The starting design was a 66-residue minibinder with three helices, set against the strands and neighbouring loops of an S-protein homolog from Brassica. All structures were computer models, and every effect on binding was predicted from them rather than measured.

Target sequence: MNNYIVFLFVIAMCSRLSEAWVPENCPNRIMITNQLGGGKVLGYKCSNWLRREWHGSLRTFNQNKSWEFTDVIKIGKRTRYECDLWFGARKEFHFDELEIYRAASNPRCNQIRQWAARPDGIWFRKDHDKPLGHVLPWKKR

Starting binder: GGGEESEEEKEEIYRKVAEEAMEMVAVAVSSSASSAEKRAIFIEILQDVYDIDDENEIRRVEAFAQ

Computed backbone of the complex, before any changes:
Amino acid sequence: MNNYIVFLFVIAMCSRLSEAWVPENCPNRIMITNQLGGGKVLGYKCSNWLRREWHGSLRTFNQNKSWEFTDVIKIGKRTRYECDLWFGARKEFHFDELEIYRAASNPRCNQIRQWAARPDGIWFRKDHDKPLGHVLPWKKR
Amino acid sequence: GGGEESEEEKEEIYRKVAEEAMEMVAVAVSSSASSAEKRAIFIEILQDVYDIDDENEIRRVEAFAQ
């Protein structure tokens, strides 16, 4: 009887500790999404804090480009992603040097940040349980 | 040290954040909104979009918006 009670207590403790433990690998994700419609193509040129570059276009509605990473918060090496976004001939509608992500003073965990290009501007949400909100206009050439 | 940005690097970050947040305010509220309303929205943007919630940090970003 006493041994059985101790056994149940140990199982309960192990389960609680296992479930409460936050994994060291705690990635975040950012997305840029084409929501322009009308067959419009979203161009992008993005870079990160390590000087890696991504160039391309999102040609269909809801096509996206995404990145997944764990935050780095060391001086001069802080996780940061920046994009130029555009559509239209000769980049008629554009927004340059948009910081789509910058690590905070404390590392984030499992955060998702979505930026969507729509005809009226750039829309954003943090957390997928909320609707996108219009946050920035397009600049016009 | 070496684990944190220099004061010059922080100020450049705060300047860029302030510029972007001011553009977001212009989308979120009427141009006829009061200065107090615009400031309240600016602070909400710093907290929600940029995760800046320390009062001293907010004050420093705000200084670039003046």

The binder's first helix supplied much of the interface. Its I13 lay against target R102, K16 and E20 reached the target backbone at E97 and E99, and E23, M24 and V27 covered a largely hydrophobic patch that included target F95, V135 and L136. At the end of the second helix, binder V49 rested on target F124, while D51 in the following loop faced a cluster of basic side chains. Each trial made one or more swaps in the incumbent, the best design so far, and was judged against it.

Trial 1 was G3L+V49E. Binder G3 had only grazed target I73, K74 and I75, whereas V49 rested on F124 and hydrogen-bonded through its backbone to R113. The pair was predicted to be harmful, and no reliable bound arrangement emerged. Placing a carboxylate against an aromatic ring was a plausible cause, though the effect of G3L could not be separated out.

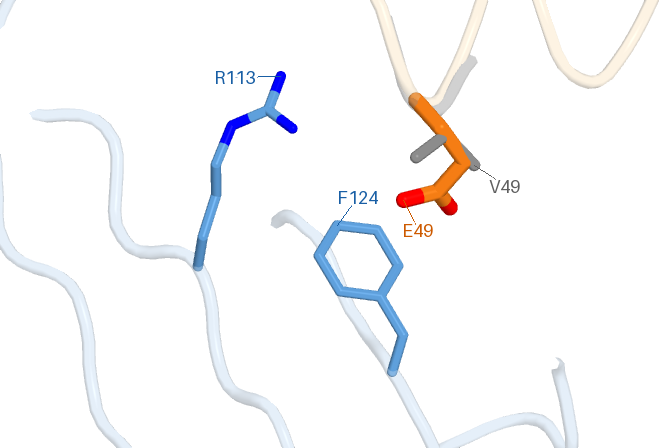
V49E overlaid on the earlier design's pose, with the old side chain in gray, the new one in orange, and target R113 and F124 in blue. Dashes in these pictures mark polar contacts in a single prediction; the text counts only contacts that most of the models share.

Trial 2 made the swap E20Q in the first helix, where the glutamate had hydrogen-bonded to the backbone of target E99 while lying near its negative side chain. The change was expected to enhance affinity, and this variant became the incumbent. Q20 kept the hydrogen bond and added contact with target L136, although binder K16 lost its hold on E97 and E99. The neutral amide probably relieved charge repulsion while preserving a useful polar interaction.

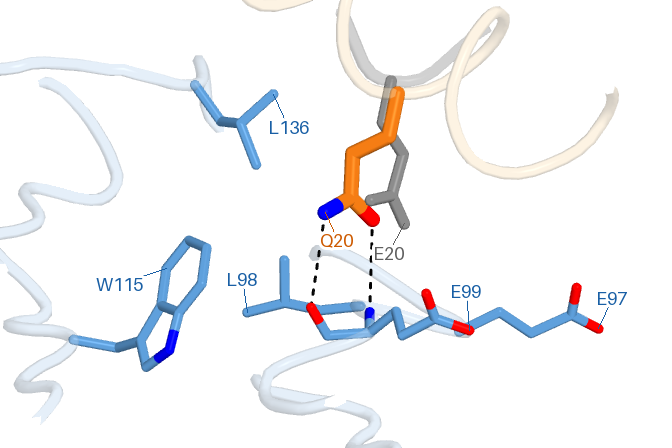
E20Q among target E97, L98, E99, W115 and L136.

In trial 3, E5Y+E57D altered an N-terminal loop residue that formed a salt bridge with target R78 and a third-helix residue that brushed S105. Together the swaps were predicted to be neutral, and they were not kept. Y5 lay against target R78 and A104 and bonded to the backbone of A103, while binder G3, E4 and E9 gained hydrogen bonds nearby. These additions may simply have offset the lost salt bridge.

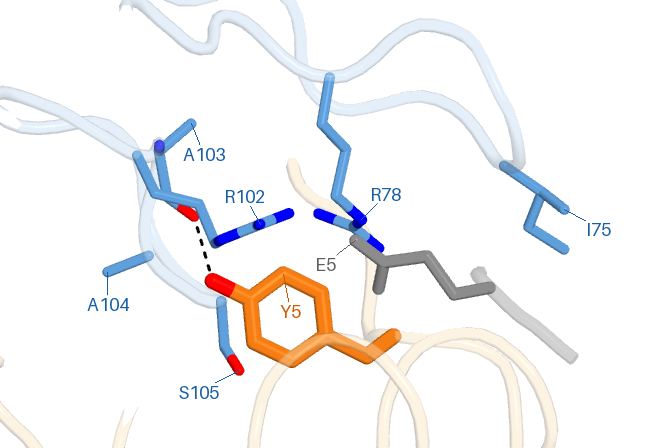
E5Y with nearby target residues, including R78, A103 and A104.

Trial 4 tested M24E, at a first-helix methionine nestled against target W115, V135 and L136. The result was a large predicted loss, and the binder could not be placed with confidence. Glutamate would have to shed water to occupy this nonpolar patch, with no countercharge in return, which likely explained the penalty.

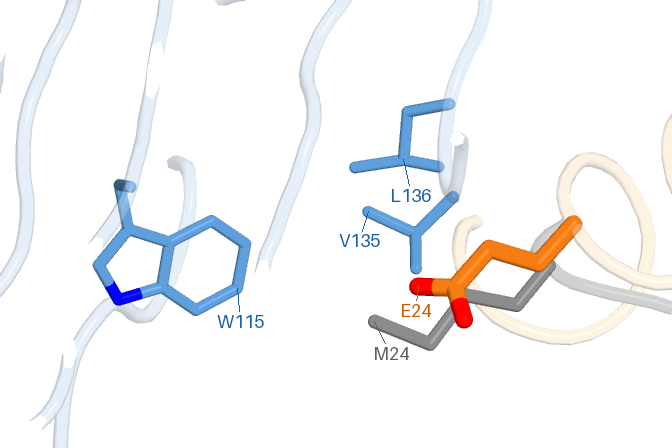
M24E beside target W115, V135 and L136.

Trial 5 combined E12R+V17N, both in the first helix. E12 had no consistent partner on the target, and V17 made only glancing contact with E99. The combination was predicted to diminish binding sharply and gave no dependable pose. Such sparse contacts did not explain the result. Asparagine may have destabilized the helix, but neither swap was tested alone.

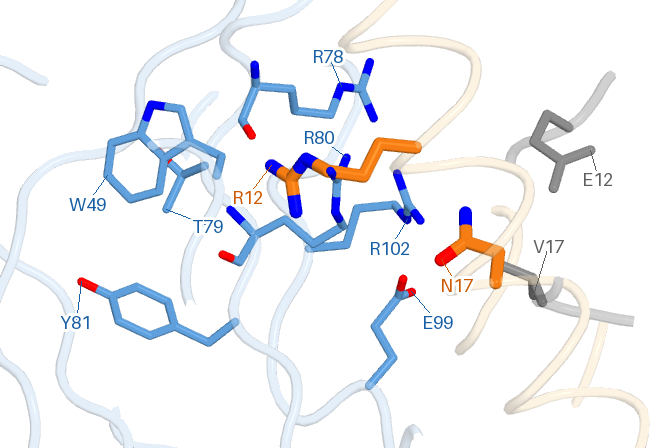
E12R+V17N superimposed on the earlier design's pose, near target residues including R80, E99 and R102.

Trial 6 introduced K16M+D48I. In the incumbent, binder K16 had no lasting target contact, and D48 in the second helix hydrogen-bonded through its backbone to target K126. These swaps were predicted to be strongly deleterious, leaving the binding arrangement uncertain. Replacing charged residues with hydrophobic ones may have suited the polar surroundings poorly, though the responsible swap was unclear.

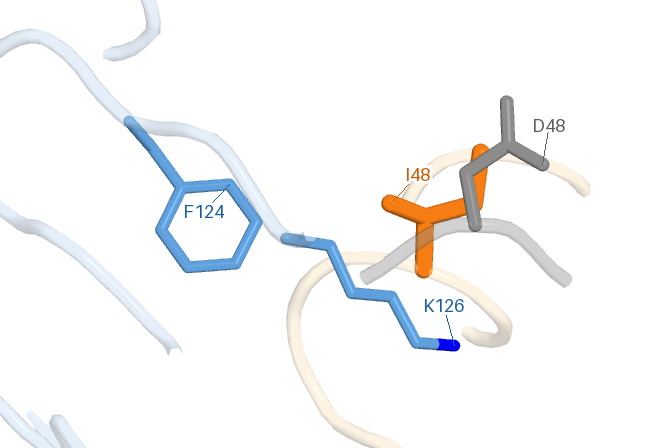
D48I next to target F124 and K126.

Trial 7 was D51N, in the loop after the second helix. The aspartate had formed salt bridges with target R108, R113 and K126. The swap was predicted to boost binding greatly and was carried forward with E20Q. The binder shifted, and N51 hydrogen-bonded to target R108, R113 and the backbone of R102 while resting on A104. Elsewhere, binder E5, I13 and V17 gained contacts with target R102, R80 and E99, respectively, as Q20 left L136 and D48 lost its hydrogen bond to K126. Unlike a carboxylate, an amide can donate hydrogen bonds as well as accept them, which may have allowed a better overall seating than charge pairing did.

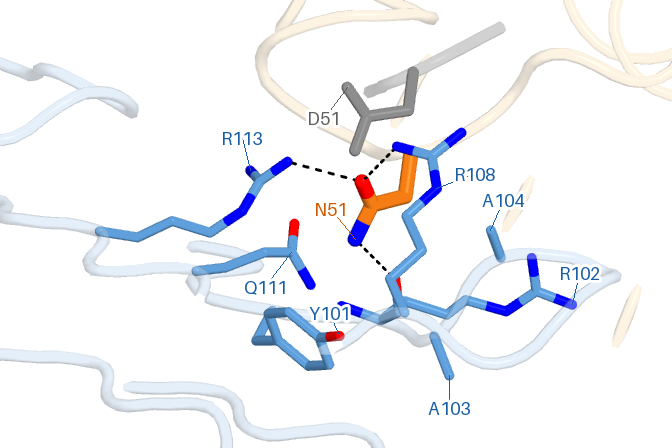
D51N amid target residues including R102, A104, R108 and R113.

Trial 8 paired K16H+V49W. Binder K16 now formed salt bridges with target E82 and E97, close to the like-charged R80, and V49 lay against W115 and F124. The pair was expected to reduce affinity substantially, and no trustworthy pose was found. Tryptophan may have been too bulky for the valine's place, while the shorter, mostly neutral histidine would be a poor substitute in the salt bridges. Either could have accounted for the loss.

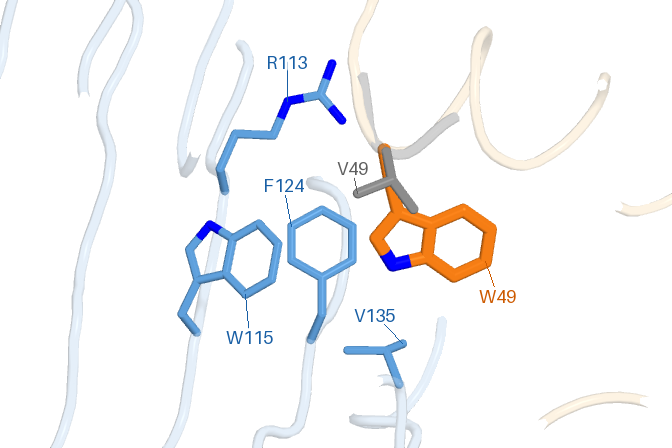
V49W with target R113, W115, F124 and V135.

In trial 9, V17L+V61T changed a first-helix valine touching target E99 and a third-helix valine with no regular target contact. This was predicted to be beneficial, so both swaps joined the incumbent. L17 still touched E99, and T61 stayed out of the interface. Binder K16 traded its salt bridge with target E97 for one with E99 and bonded to the E97 backbone, while binder E5 lost its bridge to R102. Leucine's greater size and helix preference might have settled the first helix, but the credit belonged to the pair.

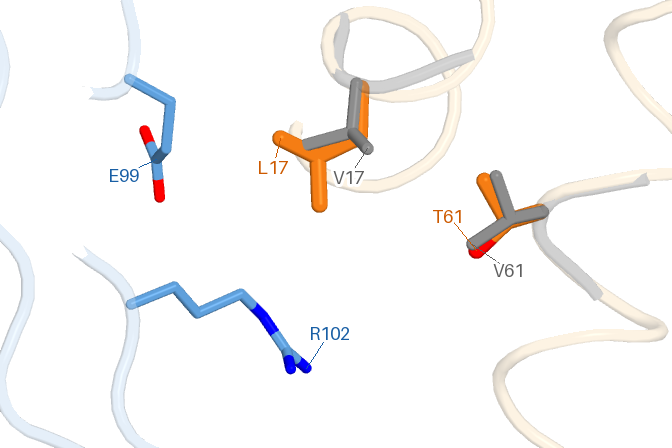
V17L+V61T, shown with target E99 and R102.

Trial 10 tried E4D, shortening an N-terminal loop residue that leaned on target I75. The swap was predicted to be harmless but offered no advantage, and the incumbent stood. D4 only skimmed target K77, suggesting that the original contact with I75 contributed little.

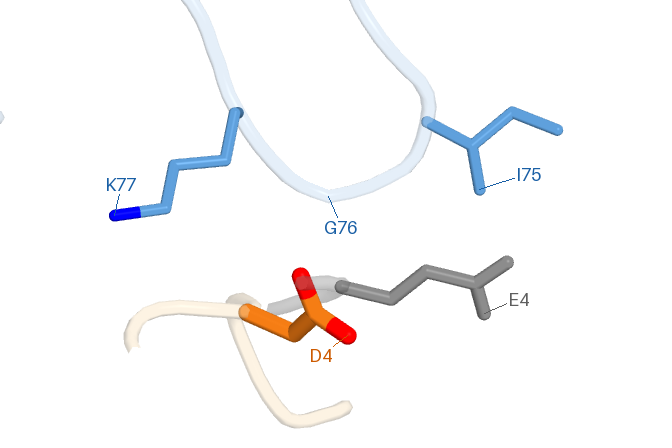
E4D alongside target I75, G76 and K77.

Trial 11 made I52M+R59N. Binder I52, in the loop before the third helix, had lightly touched target R102, while R59 within that helix had no stable partner on the target. A large predicted loss followed, with no well-defined bound pose. The old contacts offered little explanation, and a disturbance within the binder itself was possible.

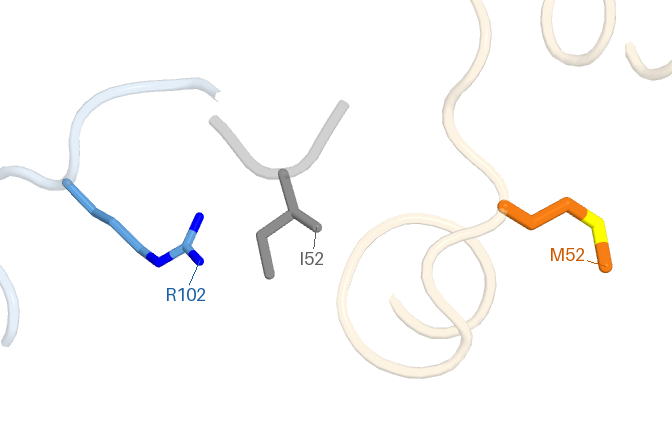
I52M near target R102, with the variant placed on the earlier design's pose.

Trial 12 was E23M, at a first-helix glutamate that lay on target F95 and formed a salt bridge with K139. Predicted binding was essentially unchanged, and E23 stayed. The methionine spread across target F95, L136, P137 and K139, so broader nonpolar contact apparently compensated for the missing charge pair.

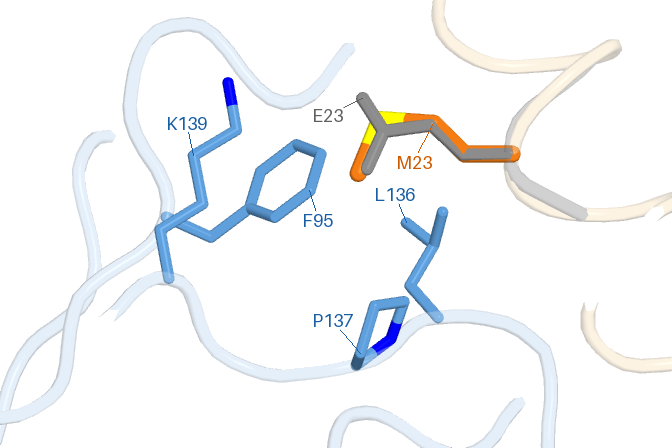
E23M against target F95, L136, P137 and K139.

Trial 13 applied I52M alone, again replacing the isoleucine that grazed target R102. It was predicted to be very harmful, showing that R59N was not needed for a loss like that in trial 11. M52 made no persistent target contact. Binder E5 lost its backbone hydrogen bond with target G76 and its contact with K77, and I13 came away from R80. The branched isoleucine may have shaped its loop in a way that positioned the rest of the binder.

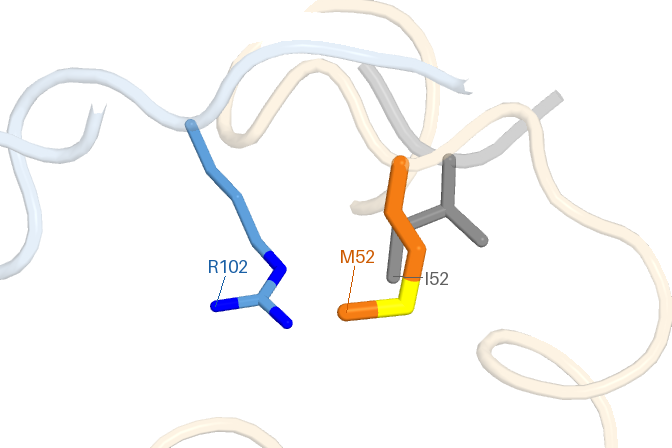
I52M and target R102.

Trial 14 tested Q20M. By then, binder Q20 lay against target F95 and L98 and hydrogen-bonded to the backbone of E97 and E99. The swap was expected to reduce affinity markedly. M20 retained the nonpolar contacts and reached target L136, but the hydrogen bonds disappeared, and binder E5 and I13 lost contacts too. Together with E20Q, this suggested that the site favored a side chain that was both uncharged and able to bond to the target backbone.

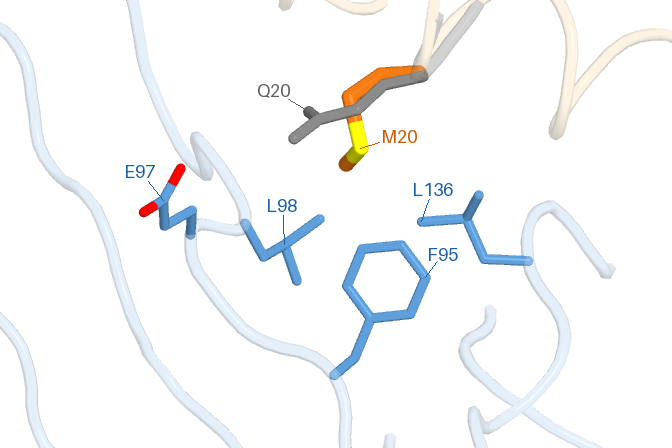
Q20M with target F95, E97, L98 and L136, the old binder overlaid on the new pose.

Trial 15 placed S30P in the loop after the first helix, where serine had no sustained contact with the target. The change was predicted to be neutral and was not adopted. Proline also stayed clear of the target, and the loop presumably tolerated its restricted backbone.

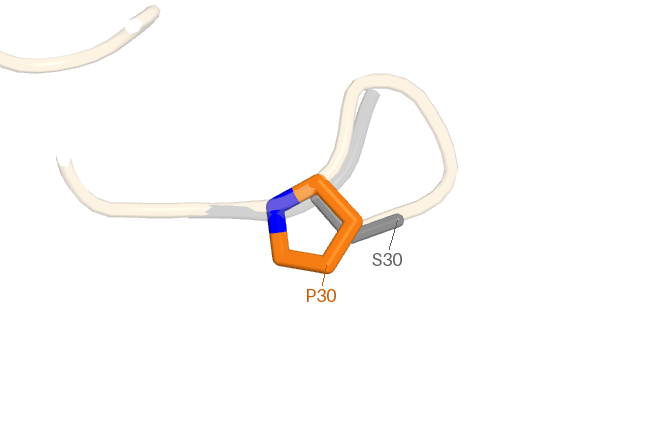
S30P, with no target residue near enough to be drawn.

Trial 16 lengthened a binder loop residue with D53E. The aspartate had hydrogen-bonded to the side chain and backbone of target S105 and formed a salt bridge with R108. Affinity was expected to stay about the same, so D53 remained. E53 kept the salt bridge but lost the bonds to S105, while binder I52 settled onto target R102. Either those bonds mattered little or the new contact made up for them.

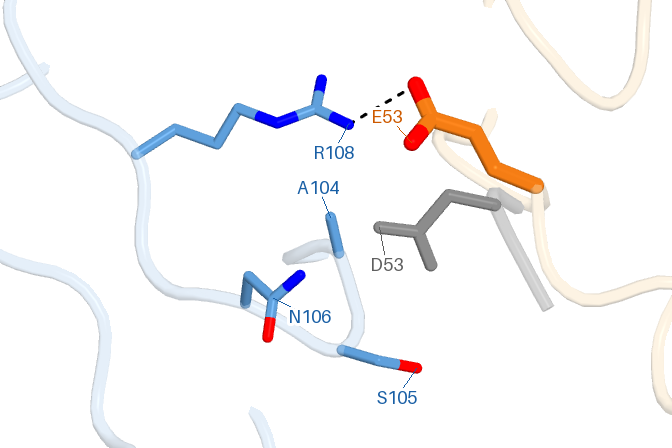
D53E by target A104, S105, N106 and R108.

Trial 17 was V27W, near the end of the first helix, where valine sat against target H134, V135 and L136. The swap was predicted to diminish binding severely and was dropped. W27 kept those neighbours and added P137, but binder E5 and K16 lost hydrogen bonds to the target backbone at G76 and E97. The large ring probably nudged the helix, gaining local contact at the expense of the fit farther along.

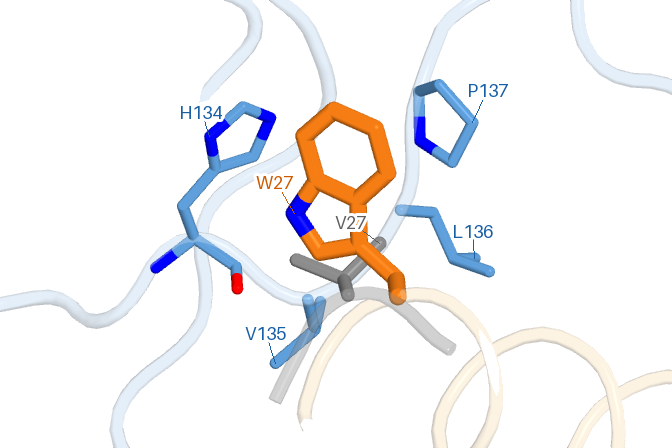
V27W beside target H134, V135, L136 and P137.

The best design was the incumbent from trial 9, carrying V17L+E20Q+D51N+V61T. It was predicted to bind far better than the start, with a confidently modelled interface.

Final binder: GGGEESEEEKEEIYRKLAEQAMEMVAVAVSSSASSAEKRAIFIEILQDVYNIDDENEIRRTEAFAQ

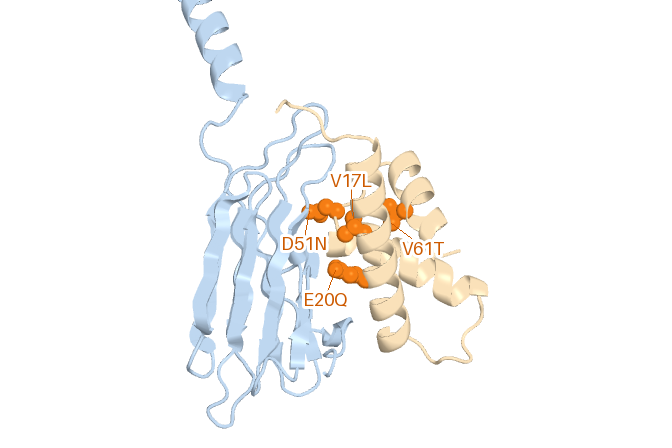
The whole final complex, with the target in pale blue, the binder in pale orange, and side chains changed from the start as orange spheres.

The predictions favored neutral amides where the binder met exposed target backbone: glutamine at position 20 for target E97 and E99, and asparagine at 51 for R102 and the nearby R108 and R113 side chains. The acidic counterparts fared worse at both sites, as did methionine at 20. The target's nonpolar surface around W115, F124, V135 and L136 was best served by modestly sized hydrophobic residues, namely binder M24, V27 and V49. Around these, binder K16 paired with target E82 and E99, D48 with K126, and an acid at 53 with R108. L17 and T61 were favored as a pair, and I52 was worth retaining despite its slight contact.

Binder positions 4, 5, 23, 30, 53 and 57 tolerated the swaps tried. The predictions argued against an acid at 24, tryptophan at 27 and methionine at 52 and, less certainly because those swaps came in pairs, against an acid or a large ring at 49 and asparagine at 17. Extra local contact brought no predicted benefit when it came at the cost of the hydrogen bonds linking the first helix to the target backbone.